Reshaping a helical minibinder against the GM2 activator

Our starting design was a 63-residue minibinder whose two helices lay against a largely hydrophobic site on the ganglioside GM2 activator from Thoracicalcarea.

The target sequence: MRTLAVLAVLVSLAAANTIQDCGLTPNAVFHDASVTPDPVIVPGPMTLKFQGDLTADWPADMMIMVEVIKEDPFDIEVPCLNGLGSCEVDMCAYITQYPEAFCPLFPPEVPCSCSLLAGHYQSDGFTLTLPDLGEGIDSVIAGGYHGNVTLYSKSAPETLLGCVRFDFQLEYVPPS

The starting binder: GESPIAKELRKQFEEYAEAAEEKIEEDLDGVDEEEKREMIRQIYEIFEVFLQIIIQILLQLSQ

Predicted complex (target, then binder):
């Protein structure tokens, strides 16, 4: 009984921040992806790292679909606000709007552009700072989040070209 | 007043909040009406918080 309870607790702790390839999407393969710290602390920095491969050149009509679900107090889809949150956006529009997030992913020999060539793409770390807006605001976003990122051509949306599944936790810690 | 960017984001926020409200009314059959109203109120509160946080992140990204 106690040994099984310890294992159950360890399994629960192993469900901390994860980012995984969904599988069965051979055009984009994601190897390692992480969100740090674990749990993410609000207010404060959060850092996204990943690496992956594109196995073929991708078309300029690539779409990215992001779904983010806040789990507390019940499952609520995080809204799409100016391309942030649960959005379906043209990949070219994202690269153009947020070059600081996307251009560092490109190999140094590949220009940052809307046409993604086959190759290895990675981030050494992209950091966003979750703002200090006081306990009444920052504590509200605390809790678990899950979702996915899917990639597809606008002309063939039923065929996924890439898929990432994620889970993470946000914890509110009052600033000193 | 609100800046033009914040005003546009608030318009987007309202569209998403109305869609979420409609989904609660349609999908949670058998849930008490007082409980539905509380969930809708919580959604509006939570979306307002996301709006404030996203505005600050957008300001950060514009640098």
């Amino acid at each position: 009984m106690r040994t099984l309870a310890v294992l159950a607790v360890l399994v629960s702790l192993a469900a901390a921040n994860t980012i995984q390839d969904c599988g069965l999407t051979p055009n984009a393969v994601f190897h390692d992806a992480s969100v740090t710290p674990d749990p993410v602390i609000v207010p404060g920095p959060m850092t996204l790292k990943f690496q992956g491969d594109l196995t073929a050149d991708w078309p300029a009509d690539m779409m990215i679909m992001v779904e983010v679900i806040k789990e507390d107090p019940f499952d609520i889809e995080v809204p799409c606000l100016n391309g942030l949150g649960s959005c379906e956006v043209d990949m070219c529009a994202y690269i153009t709007q947020y070059p600081e997030a996307f251009c560092p992913l490109f190999p140094p020999e590949v220009p940052c552009s809307c046409s993604l060539l086959a190759g290895h793409y990675q981030s050494d770390g992209f950091t966003l700072t979750l703002p200090d807006l006081g306990e009444g605001i920052d504590s509200v976003i605390a809790g678990g989040y899950h979702g996915n990122v899917t990639l597809y051509s606008k002309s063939a949306p039923e065929t996924l070209l890439g898929c990432v599944r994620f889970d993470f936790q946000l914890e509110y810690v009052p600033p000193s | 007043g609100e800046s033009p960017i914040a005003k546009e984001l608030r318009k987007q926020f309202e569209e998403y909040a109305e869609a979420a409200e409609e989904k609660i009314e349609e999908d949670l059959d058998g849930v008490d009406e007082e409980e539905k109203r509380e969930m809708i109120r919580q959604i509006y509160e939570i979306f307002e918080v996301f709006l404030q946080i996203i505005i600050q992140i957008l300001l950060q990204l514009s640098q």

The first helix rested on the target's loop from P79 to N82. The second made most of the contacts, running from the target's F74, past helical I137 and I141, to strand residue L128 and nearby Y98. Every structure and outcome here was computed, and none was measured. Each variant was compared with the parent sequence, meaning the best design up to that point.

1. We begin with Y16A/I46T/I53L. In the first helix, Y16 lay against the target's P79 and C80; in the second, I46 met target K70 and P73, and I53 met P131, I137 and I141. The short version: likely no change in binding, so the parent stayed. A16 only grazed P79, T46 traded P73 for I76, and L53 lost I137. New contacts from binder Q42 and V49 may have compensated.

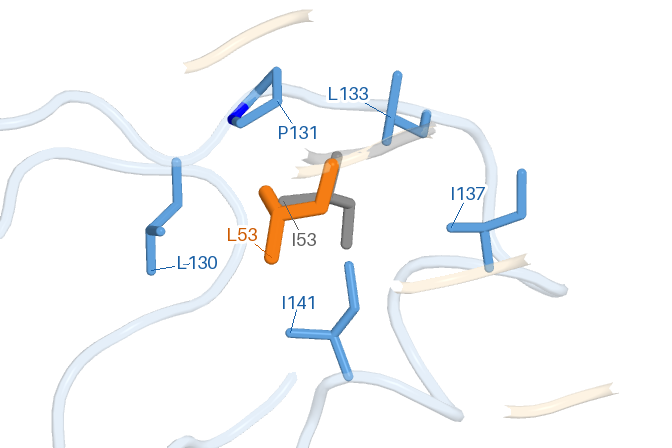
I53L near target P131, I137 and I141, with the old side chain gray, the new one orange and target residues blue. Dashes in these pictures mark polar contacts in a single prediction; the description keeps to bonds found in a majority of the models.

2. F50L replaced a central ring that reached the target's K70, V78, P79, I141 and Y145. This variant was likely on par with the parent and was set aside. Leucine kept only V78 and I141, while binder L61 gained target L84 and F126. Apparently a smaller hydrophobic side chain sufficed.

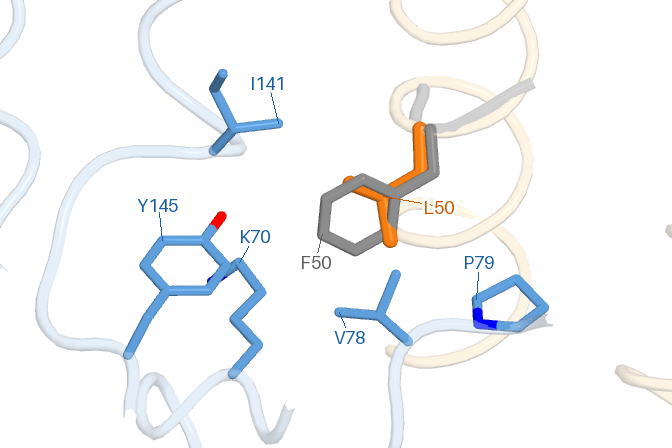
F50L with target K70, V78, P79, I141 and Y145.

3. A20Q changed a first-helix alanine with no steady target contact. Under this replacement, the predicted interface became stronger, and the variant became the parent. Q20 merely brushed the target's E77, but binder K23 formed a salt bridge with that glutamate, and Q12 settled against target N82. The benefit was probably indirect, coming through these neighbours.

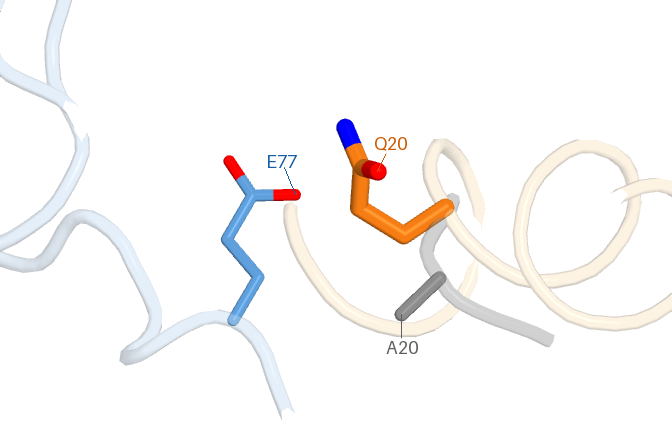
A20Q beside target E77, with the old binder laid onto the new pose.

4. In L9Y/I46N/F47L, the original residues touched the target's N82, its K70 and P73, and its P79, respectively. The combination was predicted to weaken binding and was dropped. Y9 hydrogen-bonded to N82, N46 did so to K70, and L47 kept P79. However, binder Q12 lost N82 and the K23 salt bridge disappeared, which may have outweighed the new bonds.

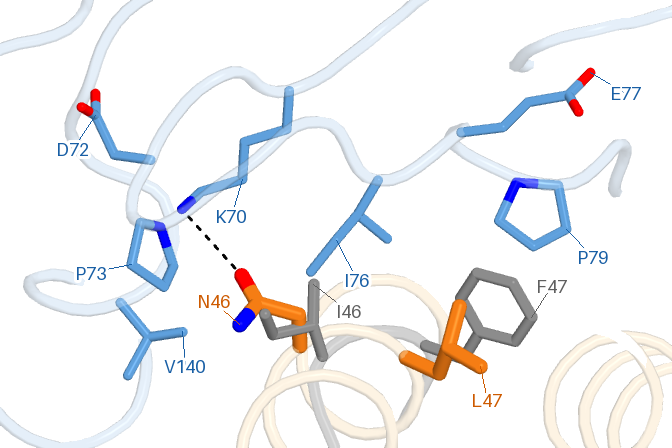
I46N and F47L with target K70, P73, I76 and P79.

5. Q12T replaced a glutamine that hydrogen-bonded to both the backbone and side chain of target N82. Were the binder to take it on, the predicted result would be a large loss of binding, so we kept the parent. T12 touched target L81 instead, and the K23 salt bridge went too. Threonine was probably too short to reach glutamine's partners.

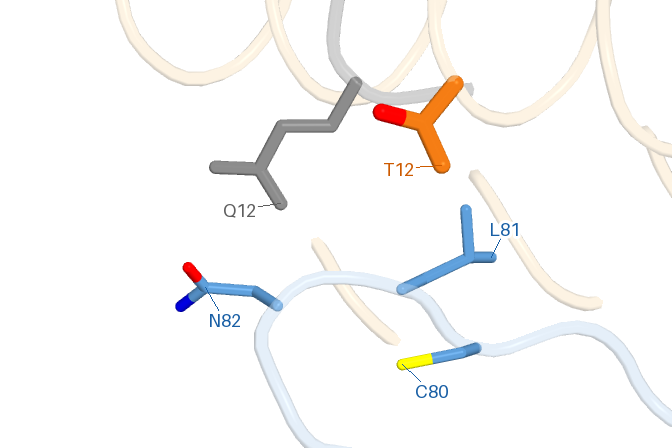
Q12T with target C80, L81 and N82.

6. Next came F47L alone, where the ring rested on the target's P79. In short, binding was likely much worse, and the parent stood. Leucine still met P79, but the K23 salt bridge and Q12's snug fit against target N82 were lost. The ring may have helped seat the first helix along this loop.

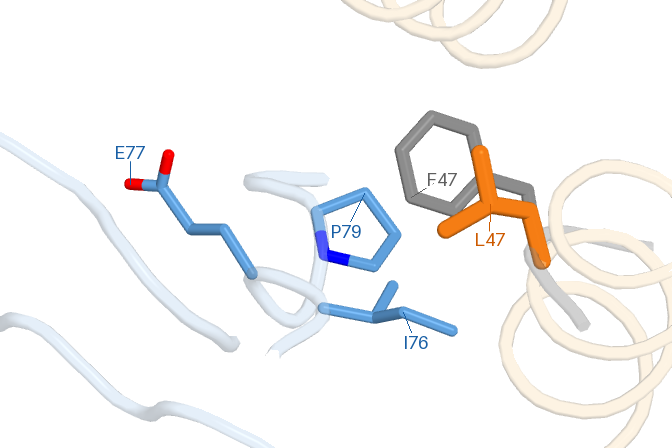
F47L with target I76, E77 and P79.

7. L9P/Y16Q/Q52F changed L9, beside target N82; Y16, on P79 and C80; and Q52, which skimmed L133. The variant was likely far looser than the parent and was discarded. It could not be placed reliably on the target, leaving no contacts to interpret. Proline can disrupt a helix, but its effect was not isolated.

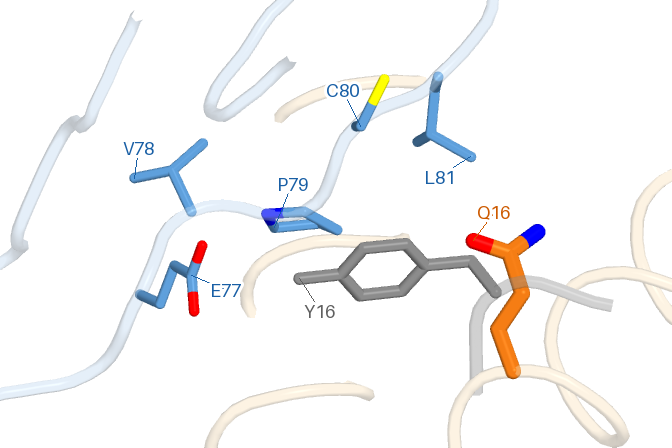
Y16Q near target P79, C80 and L81, with the variant laid onto the earlier design's pose.

8. M39L altered a second-helix methionine lying against the target's loop residue F74. With this replacement, the modelled interface became weaker, and methionine stayed. Leucine still touched F74, so the contacts did not explain the decline.

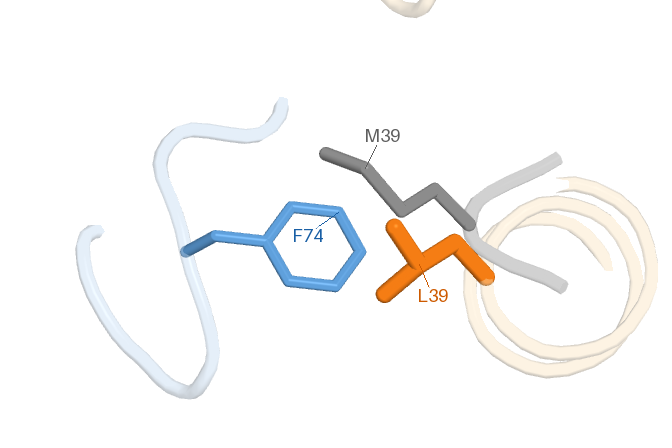
M39L beside target F74.

9. Y16W/Q42L/Q56N involved Y16, on target P79 and C80; Q42, on F74; and Q56, on P131 and L133. It was predicted to weaken binding greatly and was not kept. W16 gained I76 and E77 but left C80, L42 kept F74, and the shorter N56 lost L133. The K23 salt bridge also vanished, perhaps because tryptophan crowded that loop.

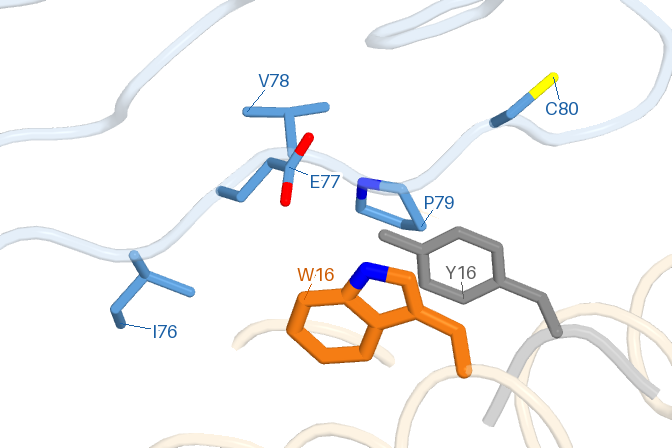
Y16W with target I76, E77, P79 and C80.

10. In L9M/Q42E/L58R, L9 had touched target N82, Q42 had touched F74, and L58 had met N82, L84 and Y98. Taking these on gave a predicted improvement in binding, and this became the parent. M9 added L81, while E42 only grazed P73 and F74. R58 hydrogen-bonded to N82 and Y98 while lying against L84 and Y98. Arginine's long stem and polar tip plausibly suited this mixed patch, though the credit belonged to the whole set.

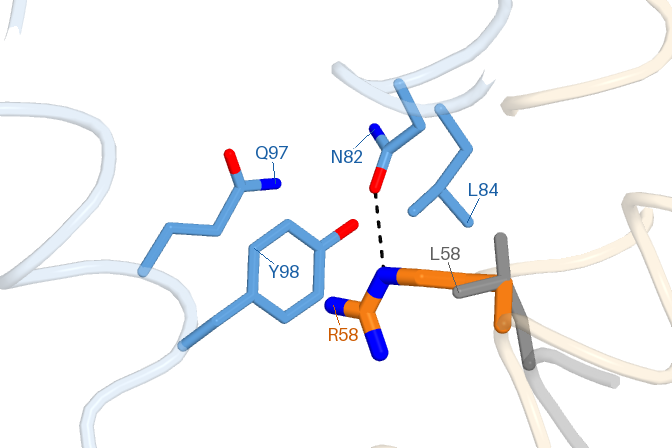
L58R with target N82, L84, Q97 and Y98.

11. F13H/I43L/I53L changed F13, on target L81; I43, on F74 and I76; and I53, on P131, I137 and I141. The short version: likely much worse binding, with the parent retained. H13 hardly reached L81, L43 lost F74, and L53 lost I137. Binder F50 and L51 also shed contacts, suggesting a looser hydrophobic fit overall.

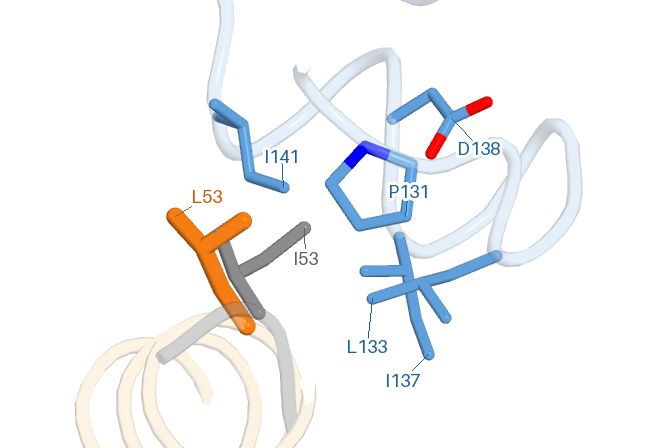
I53L with target P131, I137 and I141.

12. V49A trimmed a valine facing the target's helical I137 and V140. The binder was likely looser than the parent, so valine stayed. Alanine kept both partners, but binder F13 and L51 lost target L81, and I43 lost I76. Reduced bulk may have subtly altered how the binder sat.

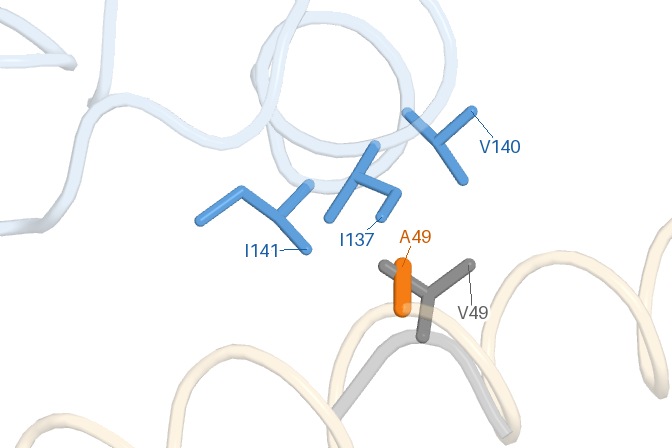
V49A with target I137, V140 and I141.

13. M39W put a large ring where methionine met target F74. Under it, the computed interface became weaker, and the parent remained. W39 still touched F74, while binder I43 lost target I76. Since leucine had also fared worse, methionine's flexible, unbranched chain may have fitted best.

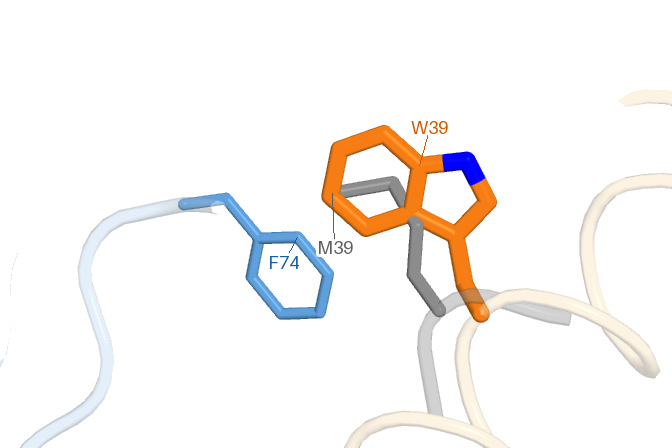
M39W beside target F74.

14. I43L/F47L/I53L replaced residues touching the target's F74 and I76, its I76 and P79, and its P131, I137 and I141, respectively. The set was predicted to weaken binding and was dropped. L43 lost F74, L47 lost I76, and L53 lost I137, although binder Y16 gained hydrogen bonds to target E77. Side-chain shape apparently mattered as well as hydrophobicity.

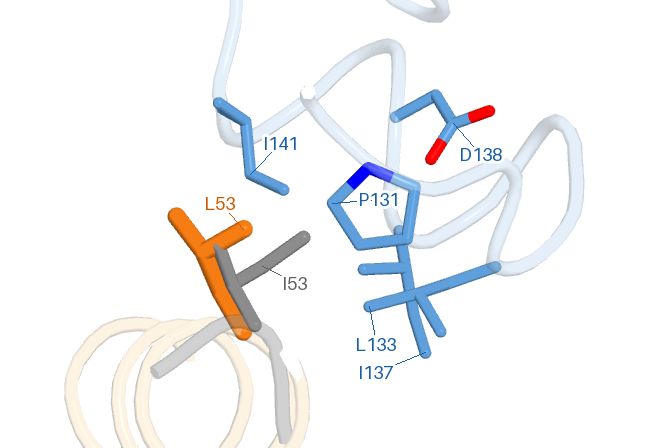
I53L near target P131, L133, I137 and I141.

15. V49Y/R58W/Q60R changed V49, on target I137 and V140; R58, hydrogen-bonded to N82 and Y98; and Q60, bonded to the T129 backbone. Adopting it would mean a predicted loss of binding, so the parent stayed. The pose shifted. Y49 reached widely and bonded to the target's P131 backbone, R60 bonded to the T127 backbone instead, and W58 lost arginine's hydrogen bonds. Binder I43, I46 and F47 also lost contacts, possibly the price of accommodating larger residues.

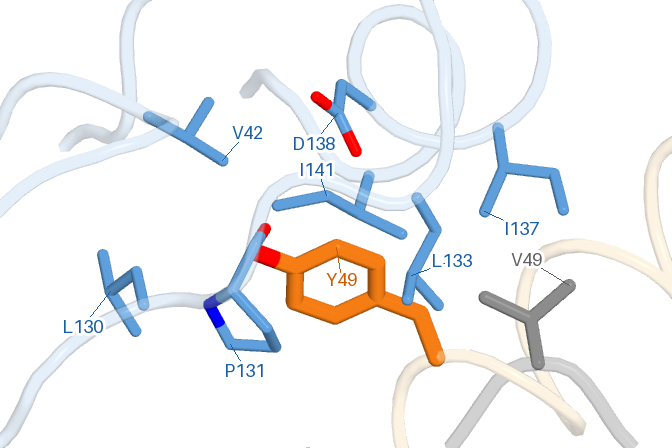
V49Y with target V42, P131, L133, I137, D138 and I141.

16. I54L altered an isoleucine against the target's L81 and L84. It was likely on par with the parent and was not carried forward. Leucine kept both contacts, suggesting that this patch accepted either shape.

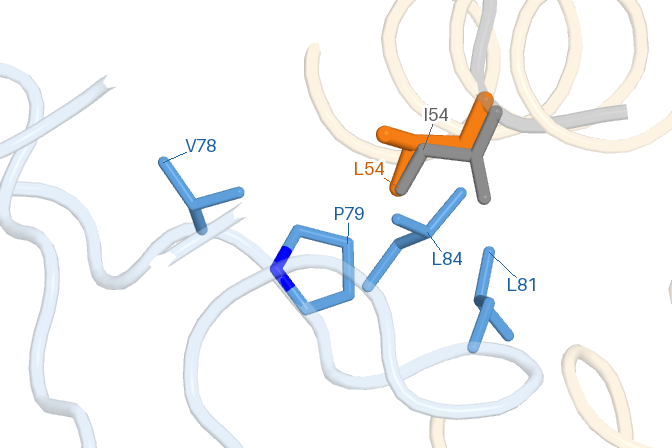
I54L with target L81 and L84.

17. F13H/I43L/V49A changed F13, on target L81; I43, on F74 and I76; and V49, on I137 and V140. The predicted interface became weaker, and the parent stood. A49 kept its partners, but H13 scarcely met L81, L43 lost F74, and binder L51 slipped off L81. Thinner hydrophobic cover of these loops was a plausible cause.

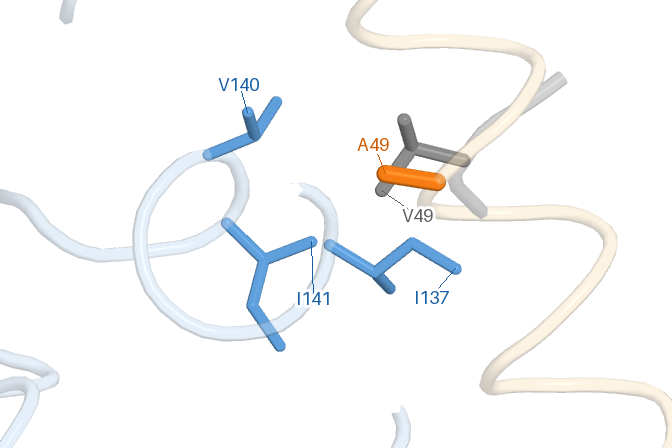
V49A near target I137, V140 and I141.

The best design overall was variant 10, carrying L9M/A20Q/Q42E/L58R. It had a confidently modelled interface and was predicted to bind far better than the start.

Its sequence: GESPIAKEMRKQFEEYAEAQEEKIEEDLDGVDEEEKREMIREIYEIFEVFLQIIIQIRLQLSQ

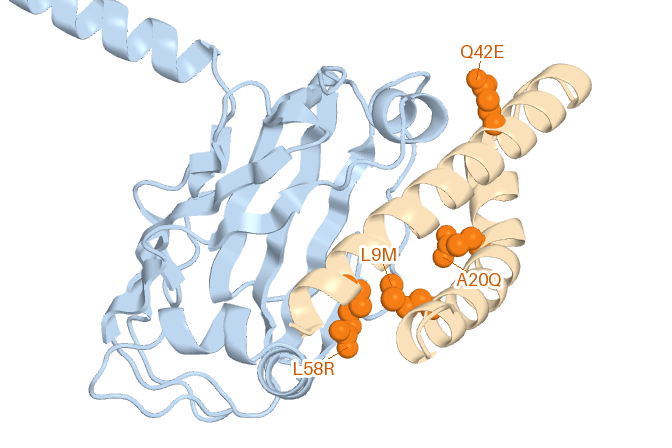
The final complex, with the target pale blue, the binder pale orange and side chains that differ from the start as orange spheres.

So what did this target want? The predictions favored a hydrophobic second helix: binder M39 and I43 at target F74, aromatic F47 at P79, and V49 and I53 at I137. Binder positions 50 and 54 tolerated leucine. On the first helix, F13 and Y16 covered the target's L81 and P79, although their individual importance was never isolated.

Around that core, the predictions favored long polar side chains: binder Q12 bonding to target N82, Q20 accompanying the salt bridge from K23 to target E77, and R58, introduced with M9 and E42, spanning target N82 and Y98. They argued against shortening Q12 to threonine or V49 to alanine, replacing F47 with leucine, putting leucine or tryptophan at 39, and adding bulk that gained local contacts while unsettling the rest of the interface.